Q: The target is a receptor protein serine/threonine kinase from Bilateria, possibly just one domain of it.

Target sequence: MAPEVLDDTIQMDCFESYKRVDIWAFGLVLWEIARRTVSNGIVEDYKPPFHDMVPNDPSFEDMRKVVCVDQQRPNIPNRWFSDPTLTSIAKLMKECWYQNPSARLTALRIKKTLTKIDNSLDKIKADC

Starting minibinder: LSALQRMYIYYHVFLLLVKETESPEELEEVFEDFARILRKLMKEAGYSREARRVYRDMVEVFERALEALRNN

Modelled complex:
Amino acid sequence: MAPEVLDDTIQMDCFESYKRVDIWAFGLVLWEIARRTVSNGIVEDYKPPFHDMVPNDPSFEDMRKVVCVDQQRPNIPNRWFSDPTLTSIAKLMKECWYQNPSARLTALRIKKTLTKIDNSLDKIKADC
Amino acid sequence: LSALQRMYIYYHVFLLLVKETESPEELEEVFEDFARILRKLMKEAGYSREARRVYRDMVEVFERALEALRNN
Repeated sequence: MAPEVLDDTIQMDCFESYKRVDIWAFGLVLWEIARRTVSNGIVEDYKPPFHDMVPNDPSFEDMRKVVCVDQQRPNIPNRWFSDPTLTSIAKLMKECWYQNPSARLTALRIKKTLTKIDNSLDKIKADC
Repeated sequence: LSALQRMYIYYHVFLLLVKETESPEELEEVFEDFARILRKLMKEAGYSREARRVYRDMVEVFERALEALRNN
């Protein structure tokens, strides 16, 4: 749940506010996918976002404390930074998680970034 | 990133862009672009059951969104 929803600062009658909540959620999807992406023979087990910071079946307040008060974000494994693609994906997901919803990426910017990443992958002779 | 993982990522981007489209013509353009991308990736994924499901899910989202726009 996005920080502005958890701390009740979202402008509920503004369509732009809901789009930014969706961008936050997209970043979490990228994190989940990246954890399951193998690099150098390493992959993390599937875990939900914030699994290491909240109890199982966390309450609204558990999430509010972690996300809004402590301003924590899902941990980025160090192994991703040895892979240029995962590094680019890590930067992308972090830009979806800014506390300020207006600072987050737009859907069009995300598409543009992903297209650049794909073009780089197509030029690399790696068979993975 | 495997081809299947890239399909999931683009599928979710498509979902974001659908919410921003305001006309059937614009939606059709977005869909044609993403359909081309996902078909290429689905071939790279060997047309696996999972890859075919992601593609079908995108088509279903497109059809429902198109109907909604035509009713506005």

All structures and binding changes here are computed predictions, not experimental observations.

The first round makes the replacements L17→Q and E20→N in the binder's first helix. L17 rests against the target's A107 and L108, and E20 against the target's K19. Is predicted binding stronger or weaker?

A: Neither; about equal, so the starting design remains the current lead. Q17 only grazes the target's A107, L108 and K111, while N20 hydrogen-bonds to its K19. A loss and a gain may cancel, or both may matter little.

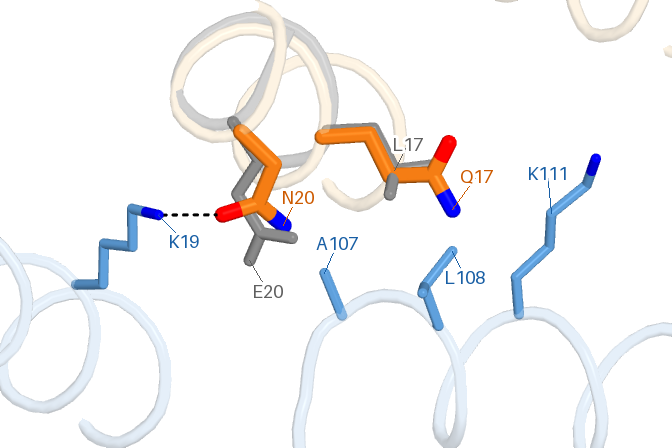
L17→Q and E20→N near the target's K19, A107, L108 and K111, with old side chains gray, new ones orange and target residues blue. Each close-up shows one of several predicted models, with close polar atoms joined by dashes; some don't hold up in repeat predictions, and the text doesn't count them.

Q: Next, E20→D alone shortens the acid that lies against the target's K19. Is this predicted to be a better binder than the current lead?

A: No, they are on par, and E20 stays. D20 forms a salt bridge with that lysine, but such pairs often gain little when water competes for both charges.

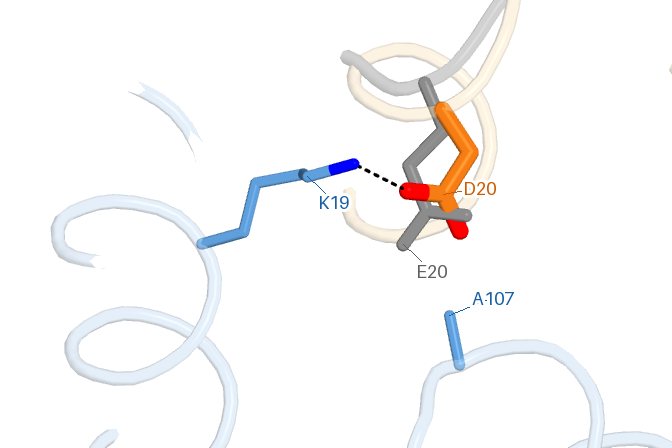
E20→D with the target's K19 and A107.

Q: The binder's L1, in the loop before the first helix, touches the target's T37 and I89. What does L1→M do to predicted binding?

A: It enhances it greatly, and this variant becomes the current lead. M1 keeps the contact with T37 but leaves I89, so the contacts do not explain the gain.

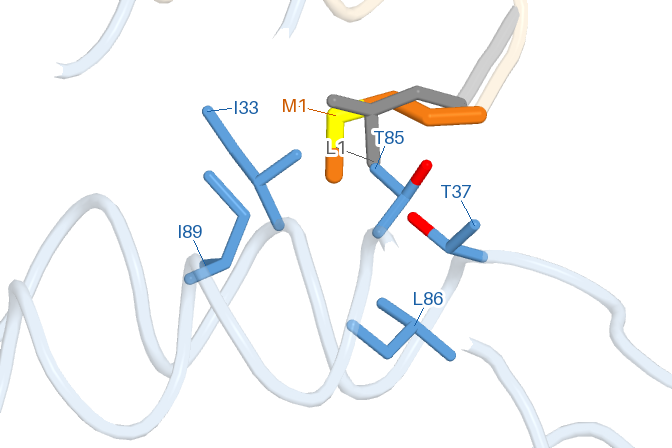
L1→M with the target's I33, T37, T85, L86 and I89.

Q: Now I9→V and V13→R, both in the first helix. I9 nestles among the target's L30, I33 and L114, and V13 sits against its F26 and K111. Stronger or weaker in the prediction?

A: Far weaker, with no reliable bound arrangement, so both are dropped. Valine may underfill a hydrophobic patch, and arginine brings bulk and positive charge beside the target's K111. Either could be responsible.

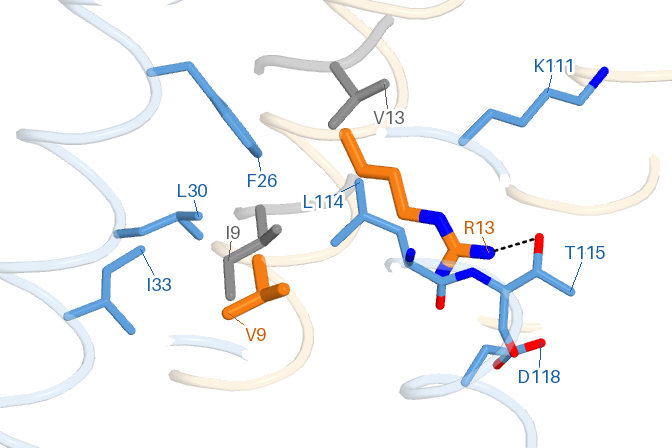
I9→V and V13→R with the target's F26, L30, I33, K111 and L114.

Q: This round combines V13→I, against the target's F26 and K111, with D33→V in the second helix, where the aspartate pairs with that same lysine. Is the computed result a better binder?

A: No, a much poorer one that cannot be placed with confidence, and the lead stands. Isoleucine may crowd position 13, while valine at 33 gives up the salt bridge and is poorly suited to helices. Their effects cannot be separated.

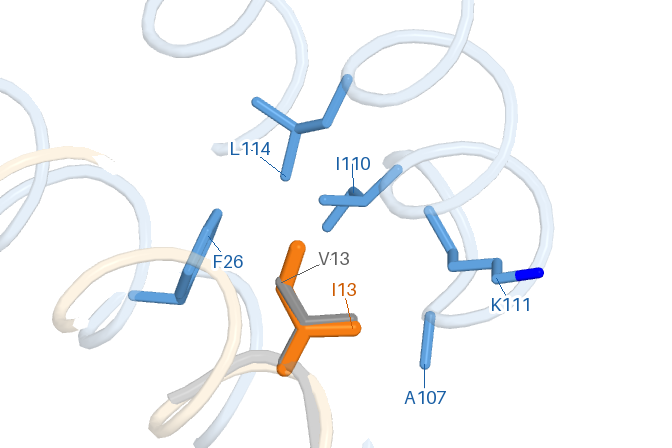
V13→I laid onto the earlier design's pose, with the target's F26, A107, I110, K111 and L114.

Q: The binder's Q5 lies against the target's I33 and T37, hydrogen-bonding to T37 and the backbone of R36. How does Q5→E affect modelled binding?

A: It leaves it essentially unchanged, and Q5 stays. Glutamate keeps the packing and the bond to T37 but loses the backbone bond, presumably because it has no side-chain hydrogen to donate. That bond seems dispensable.

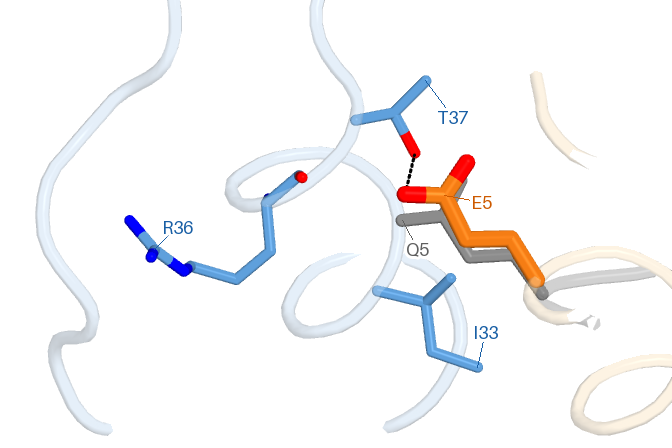
Q5→E with the target's I33, R36 and T37.

Q: The binder's own K19, in the first helix, forms a salt bridge with the target's D22. With K19→G, is binding expected to be stronger or weaker?

A: Neither, and the lysine is retained. G19 merely brushes the target's F15, while the binder's R6 picks up a salt bridge with the target's D122. The lost pair may be minor, or the new one may compensate.

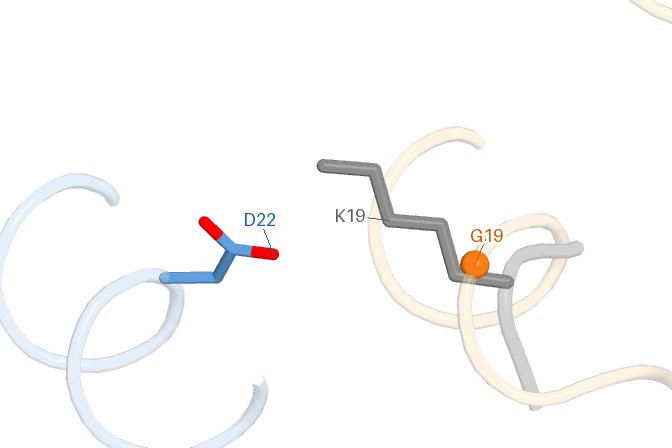
The binder's K19→G with the target's D22.

Q: D33→W puts a large aromatic group where the binder's aspartate pairs with the target's K111. Is this a better binder in the prediction?

A: No, they are level, so D33 stays. Tryptophan lies against K111, as does the binder's L17, though its Y10 loses hold of the target's L114. Packing along the lysine can apparently stand in for the charge pair.

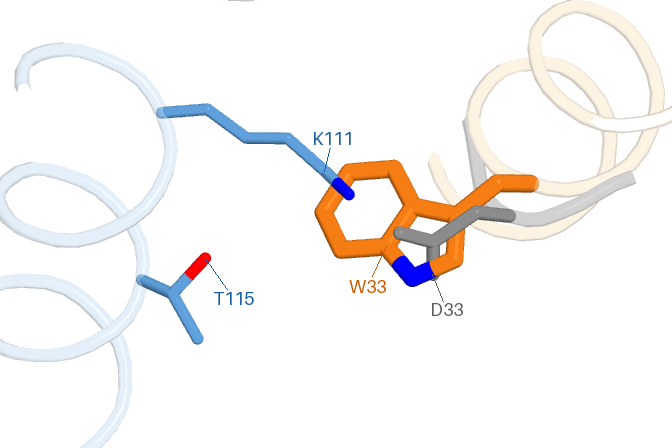
D33→W with the target's K111 and T115.

Q: The binder's R6 pairs with the target's D118 and touches L121, but sits near the like-charged K125. Explain the predicted effect of R6→H.

A: Binding stays about the same, and R6 remains. Histidine only skims D118 and L121. Losing the attraction may be offset by relief from the repulsion.

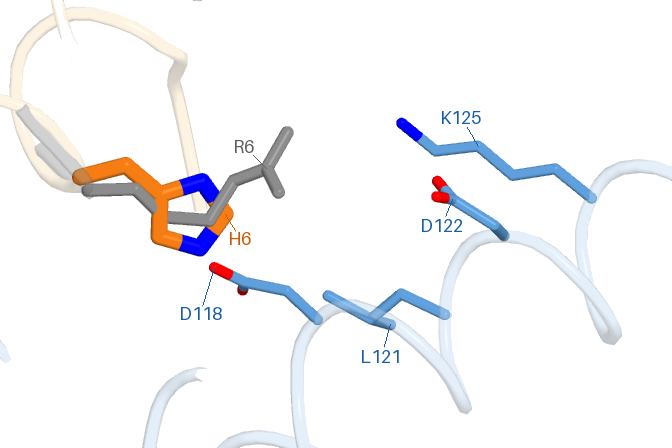
R6→H with the target's D118, L121, D122 and K125.

Q: Y10→F removes a hydroxyl from the first helix. Y10 rests on the target's L114 and D118, with hydrogen bonds to D118 and the backbone of L114 and T115. Is computed binding stronger or weaker?

A: Stronger, making this the current lead. F10 lies against L114, T115 and D118 without those bonds. The binder's M1, R6 and L17 also reach the target's I89, D122 and K111, respectively. Perhaps the hydroxyl's bonds did not repay the cost of stripping away its water.

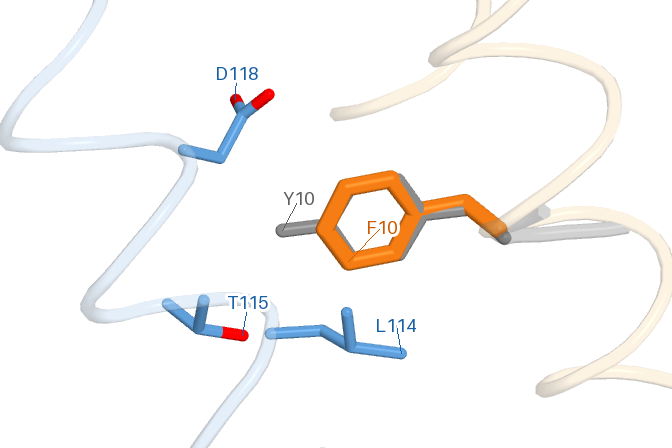
Y10→F with the target's L114, T115 and D118.

Q: The binder's R6 now pairs with both D118 and D122 on the target, still touching L121 and close to K125. Is R6→V predicted to give a better binder?

A: No, a poorer one, so arginine stays. Valine scarcely reaches D118, and the binder's M1 and F10 lose the target's I89 and T115, respectively. Histidine was tolerated earlier, so arginine may matter more now that it serves both acids, or valine may suit the helix less.

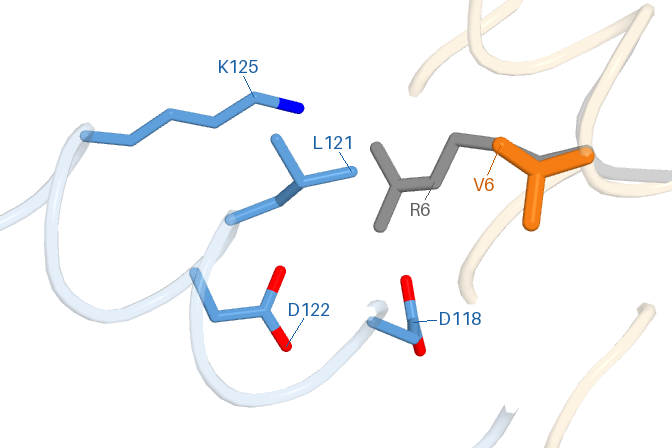
R6→V with the target's D118, L121, D122 and K125.

Q: Next come I9→F, among the target's L30, I33 and L114, and L17→M, against its A107, L108 and K111. What do they do to expected binding?

A: They impair it, and neither is kept. F9 adds the target's I89 to its contacts, but M17 holds only K111. The binder's Q5 also loses the target's I33, and R6 loses D122. The ring may nudge the helix aside, though methionine could share the blame.

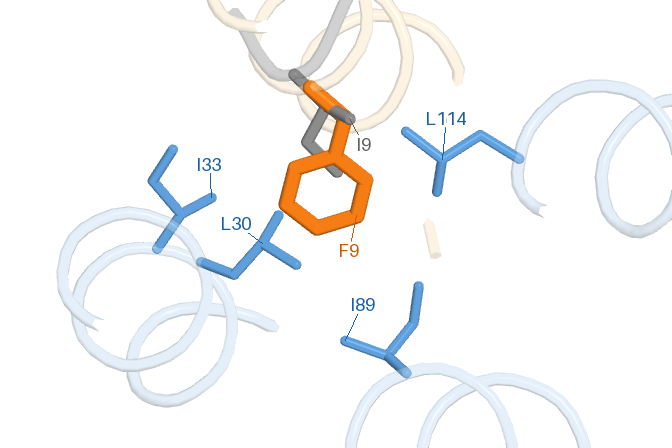
I9→F with the target's L30, I33, I89 and L114.

Q: I9→K alone changes the side chain facing the target's L30, I33 and L114. Stronger or weaker, as modelled?

A: Far weaker, with no dependable binding pose, so I9 stays. The likely cause is a charge forced among hydrophobic side chains that offer it no partner.

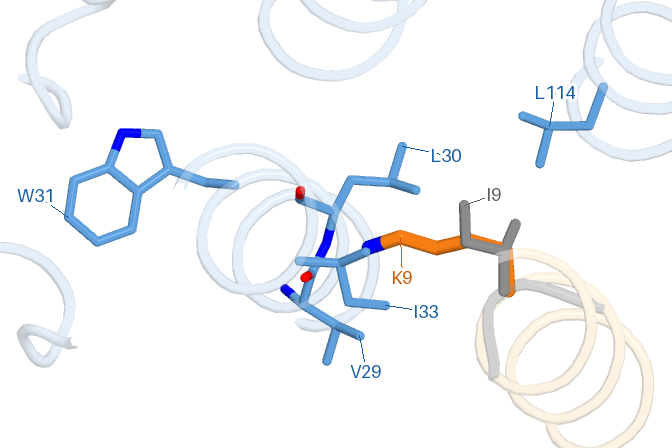
I9→K laid onto the earlier design's pose, with the target's V29, L30, W31, I33 and L114.

Q: This round joins V13→M, against the target's F26 and K111, with K40→Y in the second helix, where lysine pairs with the target's D122. Is a better binder predicted?

A: No, a far poorer one whose placement is uncertain, and both are discarded. Every larger residue tried at 13 accompanies a steep drop, suggesting a tight space. Each comes with another replacement, however, and here the lost charge at 40 could contribute.

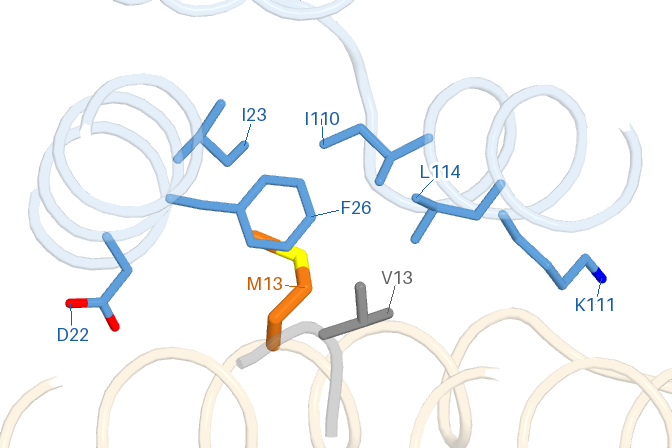
V13→M with the target's I23, F26, I110, K111 and L114.

Q: The binder's L16, in the first helix, contacts the target's D22, I23, F26 and A107, and its D33 pairs with the target's K111. How do L16→F and D33→F affect computed binding?

A: They impair it severely, leaving no trustworthy complex, and the lead stands. Since tryptophan was tolerated at 33, suspicion falls on a rigid ring crowding position 16, though that replacement is not isolated.

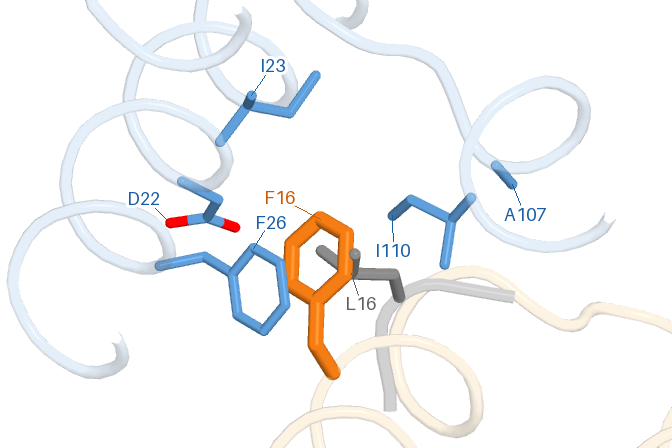
L16→F with the target's D22, I23, F26, A107 and I110.

Q: Now L16→M, at that same site, comes with E44→K in the second helix. E44 pairs with the target's K125 but lies near its like-charged D122. Is predicted binding stronger or weaker?

A: Stronger, and both enter the current lead. M16 keeps leucine's contacts, while K44 forms a salt bridge with D122. The binder's R6 is no longer close to the target's K125, and M1 lets go of I89. Turning repulsion into attraction plausibly helps, as might methionine's flexibility, but neither can be credited alone.

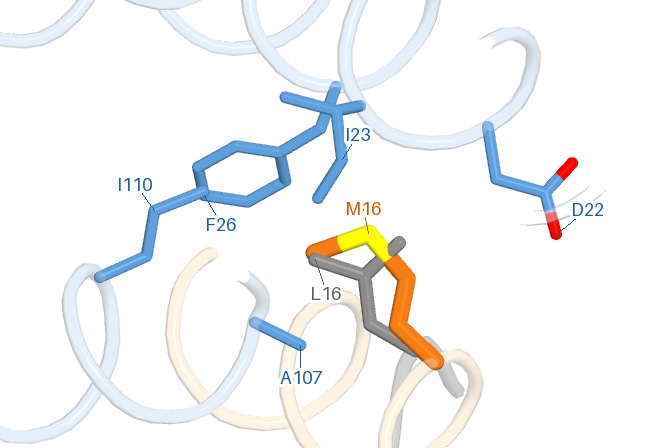
L16→M with the target's D22, I23, F26, A107 and I110.

Q: The binder's K43, in the second helix, has no persistent contact with the target. Is the K43→R version expected to be a better binder?

A: No, they are on par, and K43 stays. Arginine keeps the charge and likewise finds no lasting partner.

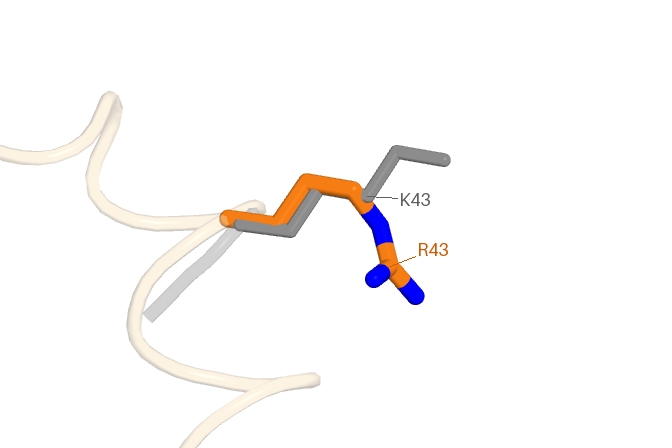
K43→R, with no target residue close enough to be drawn.

Q: Which design comes out best overall?

A: The one carrying L1→M, Y10→F, L16→M and E44→K, predicted to bind far better than the start, with a confidently modelled interface.

Final sequence: MSALQRMYIFYHVFLMLVKETESPEELEEVFEDFARILRKLMKKAGYSREARRVYRDMVEVFERALEALRNN

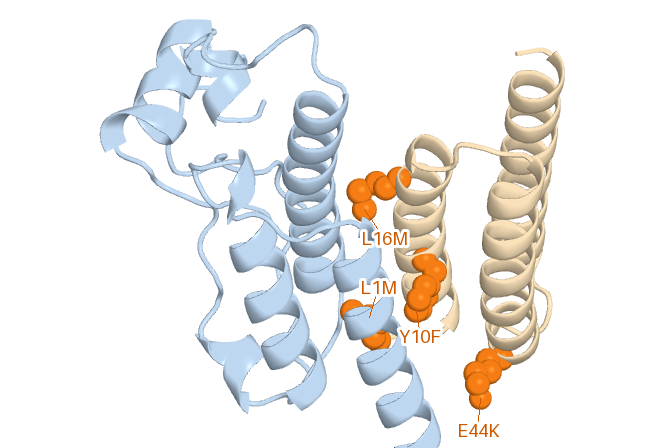
The whole final complex, with the target pale blue, the binder pale orange and side chains that differ from the start as orange spheres.

Q: What does this target want from a binder?

A: The predictions favor a first helix with a well-fitted hydrophobic face. That means isoleucine at 9 against the target's L30, I33 and L114, a small valine at 13 against F26 and K111, and methionine or leucine at 16 against I23, F26 and A107. The binder's H12 adds packing on the target's F26 and V29. Phenylalanine is preferred to tyrosine at 10, and methionine to leucine at 1, the latter for unclear reasons.

Beside this face, the predictions favor positive side chains at binder positions 6, 40 and 44, facing the target's acidic D118 and D122. Positions 5, 19, 20 and 43 tolerate the replacements tried, and 33 accepts aspartate or tryptophan against the target's K111.

Avoid a charge at 9 and valine at 6. On the less certain evidence of paired replacements, also avoid resizing 9, enlarging 13, placing an aromatic ring at 16, or leaving an acid at 44 beside the target's D122.